Thioredoxin, a small redox protein, poses a problem of mixed chemistry. Its active-site surface combines exposed hydrophobic side chains with loops whose backbone groups need hydrogen-bond partners, and charged residues lie nearby. A binder that displaces water here has to accommodate all three.

Target sequence: MASDKVVHITDHDFDEQVIKGKGLILVDFWAEWCGPCRMVAPILDELATEYEGQVTIAKLNVDENRQSAARFGIRSIPTILLFKDGAQVEQIIGALPKSAIKAKVQQHL

Starting nanobody (VHH): QLQLVESGGGLVQAGGSMRLSCAASRNIDDDYAGWHRQAPGKQRELVAKIDLGETGYADSVKGRFTISRDNTKNTVYLQMNSLKVEDTAVYYCAAFDVETYAFYWGQGTQVTVSS

In silico complex, binder last:
Amino acid sequence: MASDKVVHITDHDFDEQVIKGKGLILVDFWAEWCGPCRMVAPILDELATEYEGQVTIAKLNVDENRQSAARFGIRSIPTILLFKDGAQVEQIIGALPKSAIKAKVQQHL
Amino acid sequence: QLQLVESGGGLVQAGGSMRLSCAASRNIDDDYAGWHRQAPGKQRELVAKIDLGETGYADSVKGRFTISRDNTKNTVYLQMNSLKVEDTAVYYCAAFDVETYAFYWGQGTQVTVSS
Repeated sequence: MASDKVVHITDHDFDEQVIKGKGLILVDFWAEWCGPCRMVAPILDELATEYEGQVTIAKLNVDENRQSAARFGIRSIPTILLFKDGAQVEQIIGALPKSAIKAKVQQHL
Repeated sequence: QLQLVESGGGLVQAGGSMRLSCAASRNIDDDYAGWHRQAPGKQRELVAKIDLGETGYADSVKGRFTISRDNTKNTVYLQMNSLKVEDTAVYYCAAFDVETYAFYWGQGTQVTVSS
């Protein structure tokens, strides 16, 4: 079961959830047709539990939320952006293993 | 990082034909390649794909659109015949890159079908 600690965001609440959000926020850009996105999903479920209270793990469907994908120049999926106190600090392109994603998260804590 | 550039769009009368091209910056061999489209106010939808040598089409375009590729030119094509006003959309080429394990798409090319 996908973790209920993962926040599903949209174009309408992106600013409130991510830009005005405090701390480190990881946003995964994905789509239903994206096989590699399914490889990343369980990793994010694990990280949401491991970093509860430290890092917010969010997901945004690019087919349903065109404005946010365009706003951040998203031309590939899966793509993870890290935001710290509303500023983008990291971009991860592709389905990387958990250790690689975690290393990037740790770098910005 | 794989770059894709769509071209060939423009204005065409209903019943007409148009061919879209998608140039890839590197060899994408037999990996997934596809065309998606997004009309104003609608969600992005798959139009046509080639996956492991097998083609697939959305019901709305079947029999009218043909996807093909030329791996020697790193190019994917979409031949669109019997165009309808409802085919008006921005068309995006998507392809899989084994090096990054990600799907990429380009900036899109506008297709406008006038009645």

All structures and binding outcomes here are computed, and none is measured in an experiment. Residues are numbered sequentially along each chain, not by an antibody scheme.

In the starting model, binder Tyr101 and Phe103 in CDR3 and Trp105 in the framework form backbone hydrogen bonds with target Ala95, Ile77 and Arg75, respectively. Binder His36, Phe103 and Trp105 gather around target Trp33. Each variant is built from, and compared with, the best design so far, called the template.

What does Tyr104→Asn do in the binder's CDR3?

Prediction: The modelled interface deteriorates, and the starting design remains the template. The tyrosine rests against target Ser76 and Ile93, whereas the variant cannot be placed reliably. In this sequence context, the shorter side chain may give up packing that the loop needs.

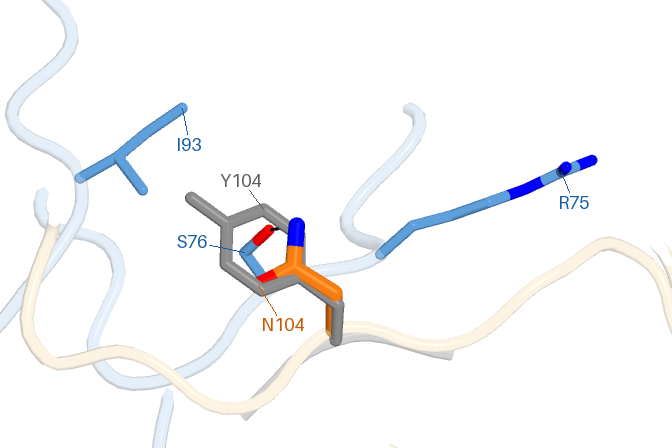
Tyr104→Asn near target Arg75, Ser76 and Ile93, with the old side chain gray, the new one orange and target residues blue. Throughout, dashed lines are the polar contacts of just the one model drawn; only those that persist from model to model count as bonds in the text.

How does Ala33→Val in CDR1 fare?

Prediction: It is predicted to be tolerated, with no clear change, and is not carried forward. Neither alanine nor valine makes a consistent contact with the target, so the added hydrophobic bulk presumably has nothing there to engage.

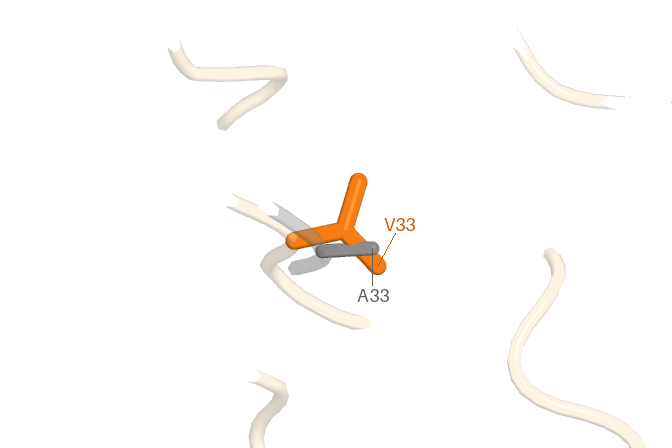
Ala33→Val, with no target residue close enough to draw.

What follows from Ala102→Phe in CDR3?

Prediction: A large predicted loss follows, so alanine stays. Its contacts with target Ile77, Pro78, Ile93 and Gly94 are only glancing, which might suggest room to grow. Yet the phenylalanine variant has no dependable bound position. More likely, the loop runs too close to the target to admit a ring.

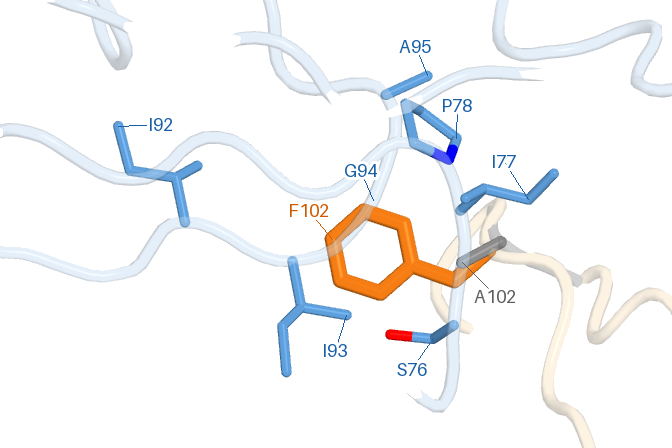
Ala102→Phe laid onto the template's pose, with target residues including Ile77, Pro78, Ile93 and Gly94.

What is the effect of Tyr101→Ser?

Prediction: This substitution is predicted to be damaging and is dropped. Besides its backbone bond to target Ala95, the tyrosine lies against target Pro36, Met39 and Ala95. Serine has the same backbone groups, but the variant's placement is uncertain, suggesting that the ring helps seat this part of CDR3.

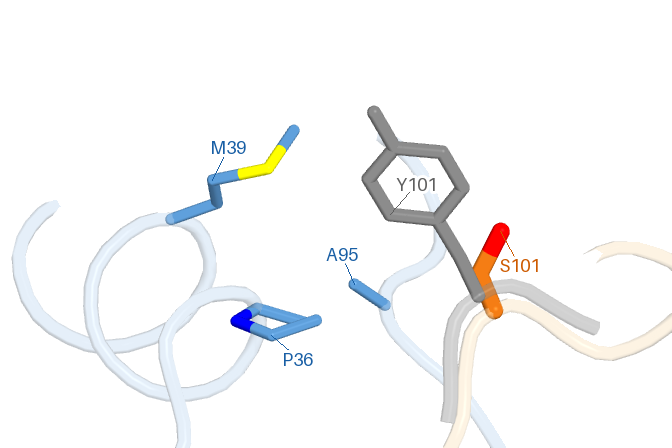
Tyr101→Ser beside target Pro36, Met39 and Ala95.

What happens when Phe96→Asp and Phe103→Met are made together in CDR3?

Prediction: The modelled interface holds about level, and the template is unchanged. Binder Phe96 leans on target Pro36, at the start of a helix, while aspartate only grazes it. Methionine preserves position 103's contacts with target Trp33, Cys34 and Pro36 and its backbone bond to Ile77. The substitutions could each be neutral or could offset one another.

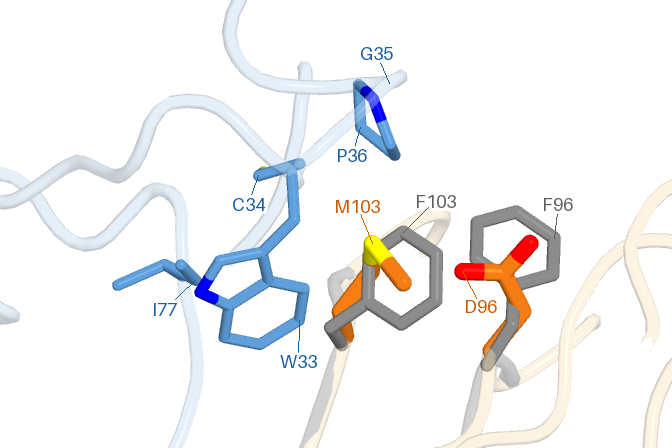
Phe96→Asp and Phe103→Met with target Trp33, Cys34, Gly35, Pro36 and Ile77.

How does the loop respond to Ala102→Pro?

Prediction: The modelled interface deteriorates sharply, and the variant is set aside. Alanine's light contact around target Ile77 and Gly94 gives way to a complex with no convincing arrangement. Proline adds bulk, restricts the backbone and removes its amide hydrogen, any of which could disturb a close fit.

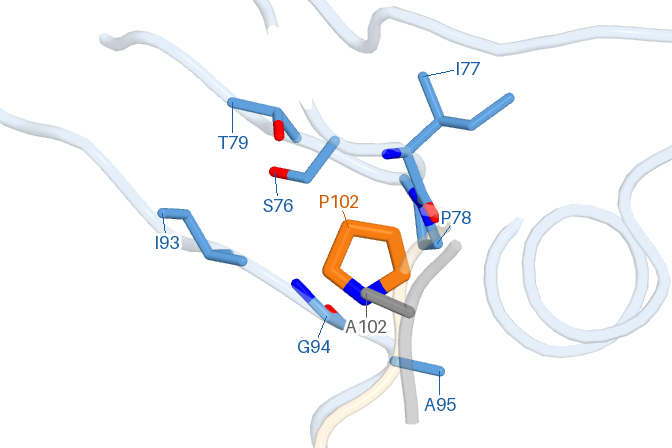
Ala102→Pro laid onto the template's pose, with target residues including Ile77, Pro78, Ile93 and Gly94.

What comes of pairing Asp31→Leu in CDR1 with Glu54→Ile in CDR2?

Prediction: The pair brings a predicted gain, and this variant becomes the template. Both substitutions replace an acidic side chain with a hydrophobic one, but neither position touches the target consistently, before or after. The contacts do not explain the result, and neither substitution can be credited alone.

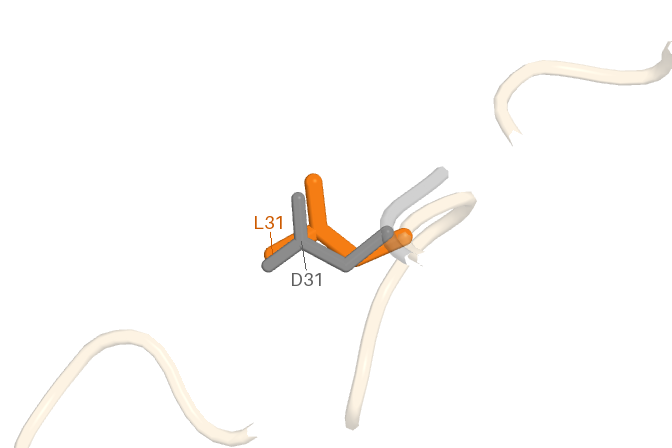
Asp31→Leu, with no target residue near enough to show.

What does Phe103→Met do by itself on this template?

Prediction: The modelled interface improves, and Met103 is carried forward. Like phenylalanine, methionine sits against target Trp33, Cys34 and Pro36, with its backbone bonded to Ile77. In addition, binder Ala94 now meets target Trp33. A flexible, unbranched side chain may follow this hydrophobic patch more closely than a rigid ring, letting neighboring residues settle in.

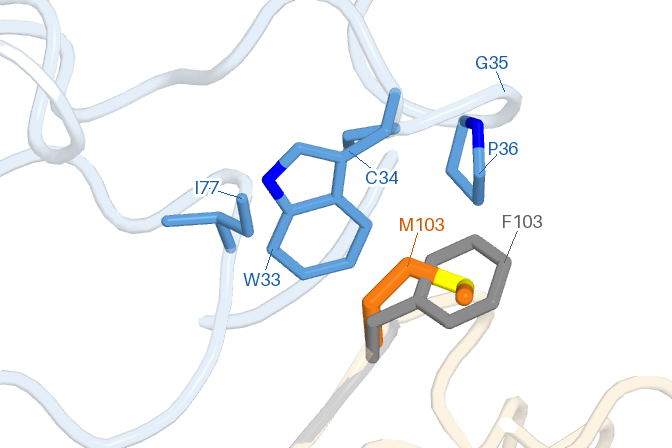
Phe103→Met against target Trp33, Cys34, Gly35, Pro36 and Ile77.

How does Phe96→Trp fare?

Prediction: It is predicted to be highly damaging, so Phe96 remains. Phenylalanine offers a flat, nonpolar face to the ring of target Pro36. Tryptophan could in principle do the same, but no reliable complex emerges, perhaps because its fused rings are too large for the space.

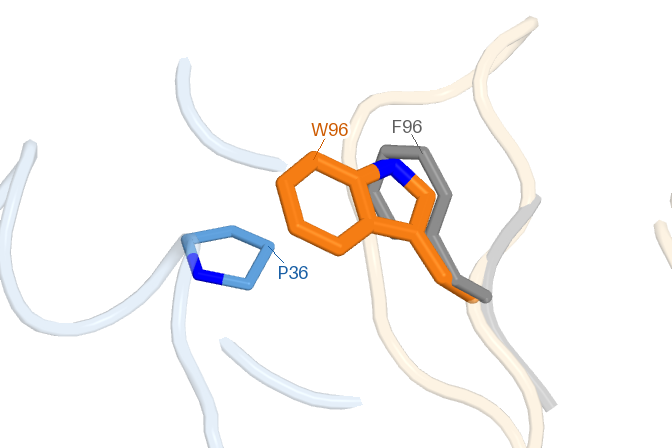
Phe96→Trp next to target Pro36.

What does Tyr104→Asn do with binder Leu31, Ile54 and Met103 in place?

Prediction: Here it is predicted to be advantageous, and Asn104 joins the template. In this background the tyrosine rests on target Ser76 but no longer on Ile93. Asparagine keeps the Ser76 contact and adds a hydrogen bond to it, while binder Arg44 gains a backbone bond to target Asp63. The same substitution is a predicted loss in the starting design. Plausibly, a small polar amide pays off only once the ring has less packing to contribute.

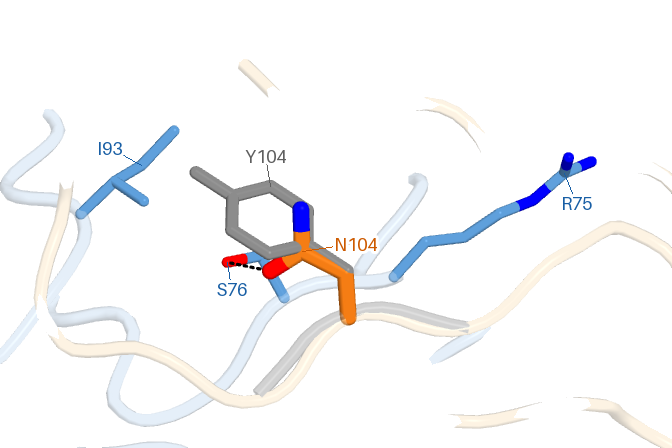
Tyr104→Asn with target Arg75, Ser76 and Ile93.

What happens with the reversal Met103→Phe?

Prediction: The result is a large predicted loss, and methionine is retained. Phenylalanine still touches target Trp33, Cys34 and Pro36 and keeps the backbone bond to Ile77. Elsewhere, however, binder Arg44 loses its salt bridge to target Asp63, and binder Ala94 and Asn104 lose their packing against target Trp33 and Ser76, respectively. The ring appears to alter how the wider binder surface sits.

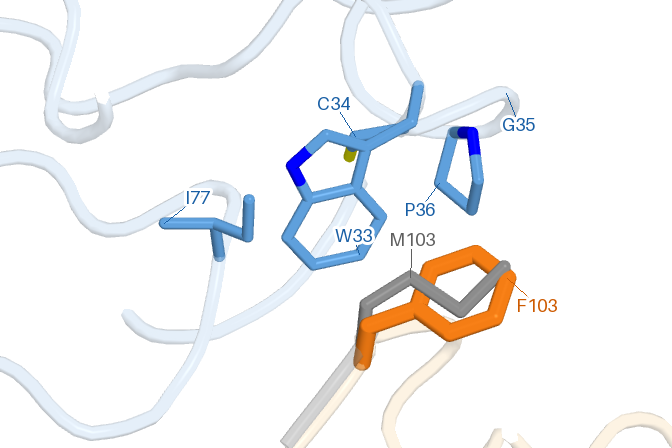
Met103→Phe among target Trp33, Cys34, Gly35, Pro36 and Ile77.

What is the effect of Phe96→Ile?

Prediction: The modelled interface deteriorates greatly, leaving the template as it is. Isoleucine still contacts target Pro36, and binder Thr100 gains a backbone bond to target Ala95. But binder Gln43 and Ala94 part from target Glu64 and Trp33, respectively, and binder Arg44 loses its backbone bond to target Asp63. Hydrophobicity alone seems insufficient, as a branched side chain may seat the binder differently from a flat ring.

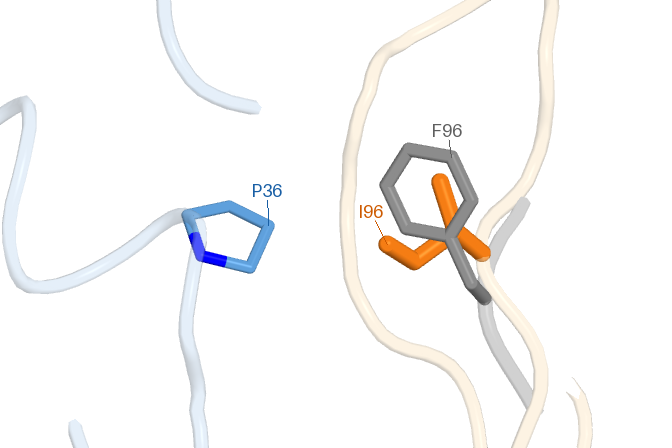
Phe96→Ile beside target Pro36.

What follows from Tyr101→Phe?

Prediction: Predicted binding is essentially unchanged, and the template keeps tyrosine. Both residues lie against target Ala95 and bond to it through the backbone. Taken with the serine variant, this suggests that the ring matters more than the hydroxyl.

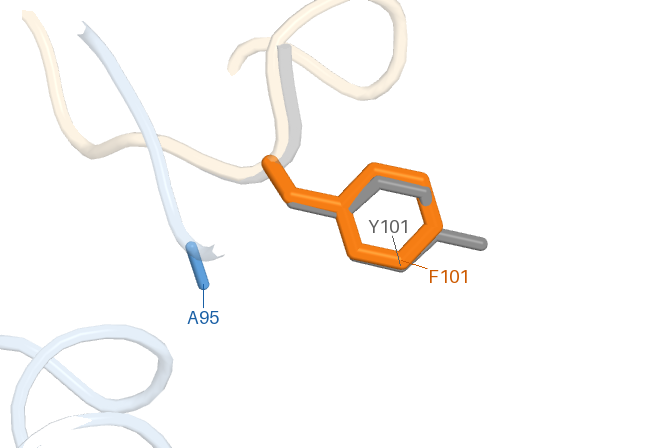
Tyr101→Phe next to target Ala95.

How does the interface respond to Met103→Tyr?

Prediction: A large predicted loss rules the variant out. Tyrosine keeps the contacts with target Trp33 and Pro36 and the backbone bond to Ile77, but loses Cys34. Binder Asn104 no longer packs against target Ser76. Binder Arg44 escapes the like charge of target Arg66 but also forfeits its salt bridge to target Asp63. As with phenylalanine, an aromatic ring here seems to unsettle distant contacts.

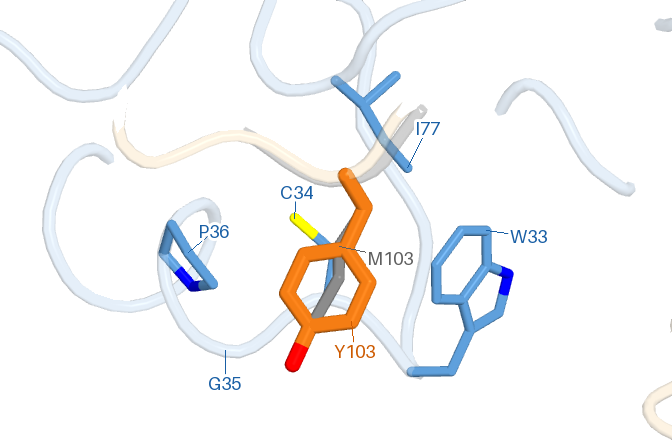
Met103→Tyr with target Trp33, Cys34, Gly35, Pro36 and Ile77.

What does Met103→Asp do?

Prediction: It is predicted to be severely damaging and is discarded. Methionine covers target Trp33, Cys34 and Pro36, whereas the aspartate variant finds no well-defined position. A short, charged side chain would probably shed water at a cost, with no complementary charge in this patch to repay it.

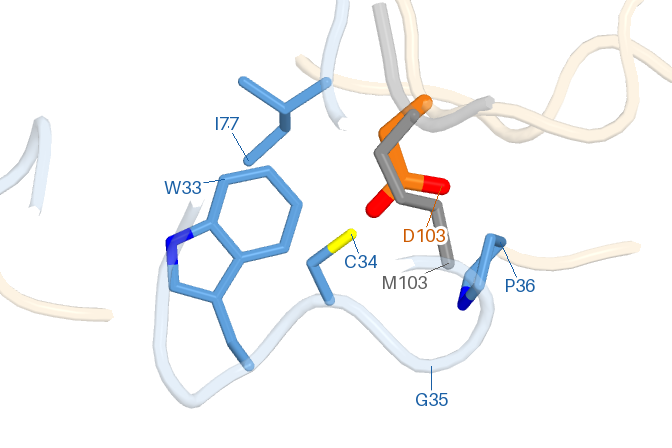
Met103→Asp laid onto the template's pose, with target Trp33, Cys34, Gly35, Pro36 and Ile77.

What comes of Ala102→Tyr?

Prediction: The modelled interface deteriorates steeply, and alanine is kept. In this template it brushes target Pro36, Ser76, Ile77, Pro78 and Gly94. With tyrosine, the binder cannot be positioned with confidence, consistent with the crowding inferred for phenylalanine.

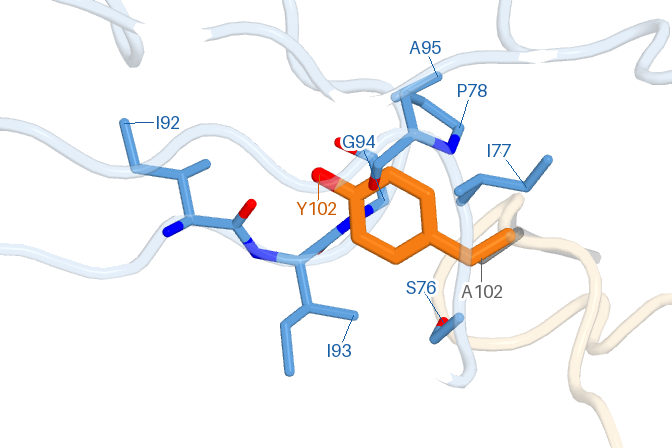
Ala102→Tyr laid onto the template's pose, with target residues including Ser76, Ile77, Pro78 and Gly94.

How does Ala102→Leu fare?

Prediction: Leucine brings a large predicted loss and is not adopted. Alanine fits lightly among target Pro36, Ser76, Ile77, Pro78 and Gly94, while the variant yields no trustworthy complex. Since leucine is neither aromatic nor rigid, size is the likeliest common problem at this position.

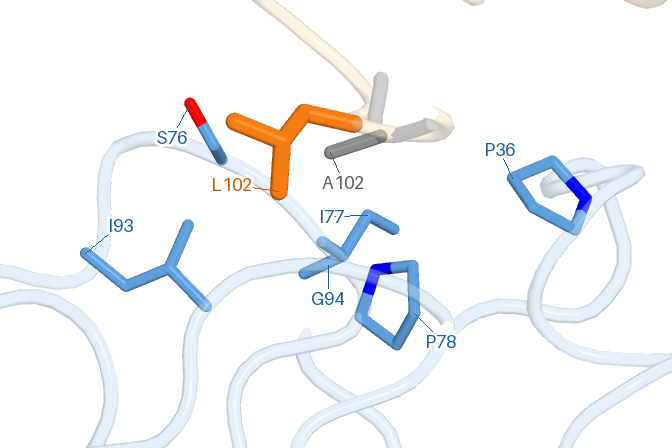
Ala102→Leu among target Pro36, Ser76, Ile77, Pro78, Ile93 and Gly94.

Which design comes out best overall?

It carries Asp31→Leu, Glu54→Ile, Phe103→Met and Tyr104→Asn. Its predicted gain over the starting design is large, although confidence in the modelled interface is only moderate.

Final sequence: QLQLVESGGGLVQAGGSMRLSCAASRNIDDLYAGWHRQAPGKQRELVAKIDLGITGYADSVKGRFTISRDNTKNTVYLQMNSLKVEDTAVYYCAAFDVETYAMNWGQGTQVTVSS

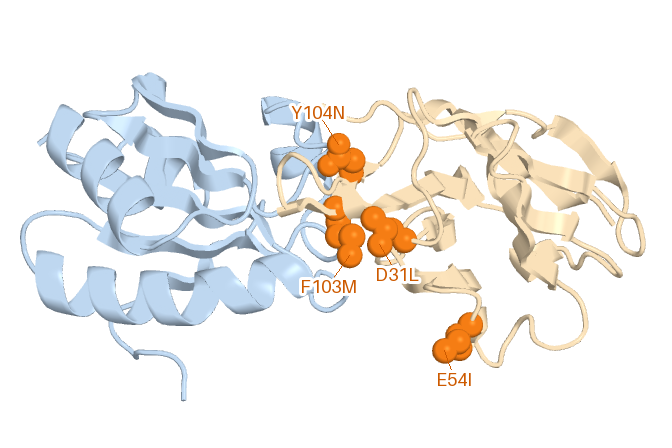
The final complex, with the target pale blue, the binder pale orange and side chains that differ from the start as orange spheres.

What does this target want from a binder?

The predictions favor a binder that pairs its backbone at positions 101, 103 and 105 with target Ala95, Ile77 and Arg75, and surrounds target Trp33 with its own His36, Ala94, Met103 and Trp105. The framework serves the polar edge, where binder Gln38 hydrogen-bonds to target Arg66 and binder Arg44 forms a salt bridge with target Asp63.

In CDR3, they favor phenylalanine at 96 against target Pro36, tyrosine or phenylalanine at 101, a small alanine at 102 and a flexible, nonpolar methionine at 103. Asparagine at 104 suits target Ser76 once the other retained substitutions are present. Binder Leu31 and Ile54 are favored as a pair, without an evident contact to explain it.

The choices predicted to be damaging are tryptophan or isoleucine at 96, serine at 101, proline or bulky side chains at 102, and aspartate or an aromatic ring in place of methionine at 103.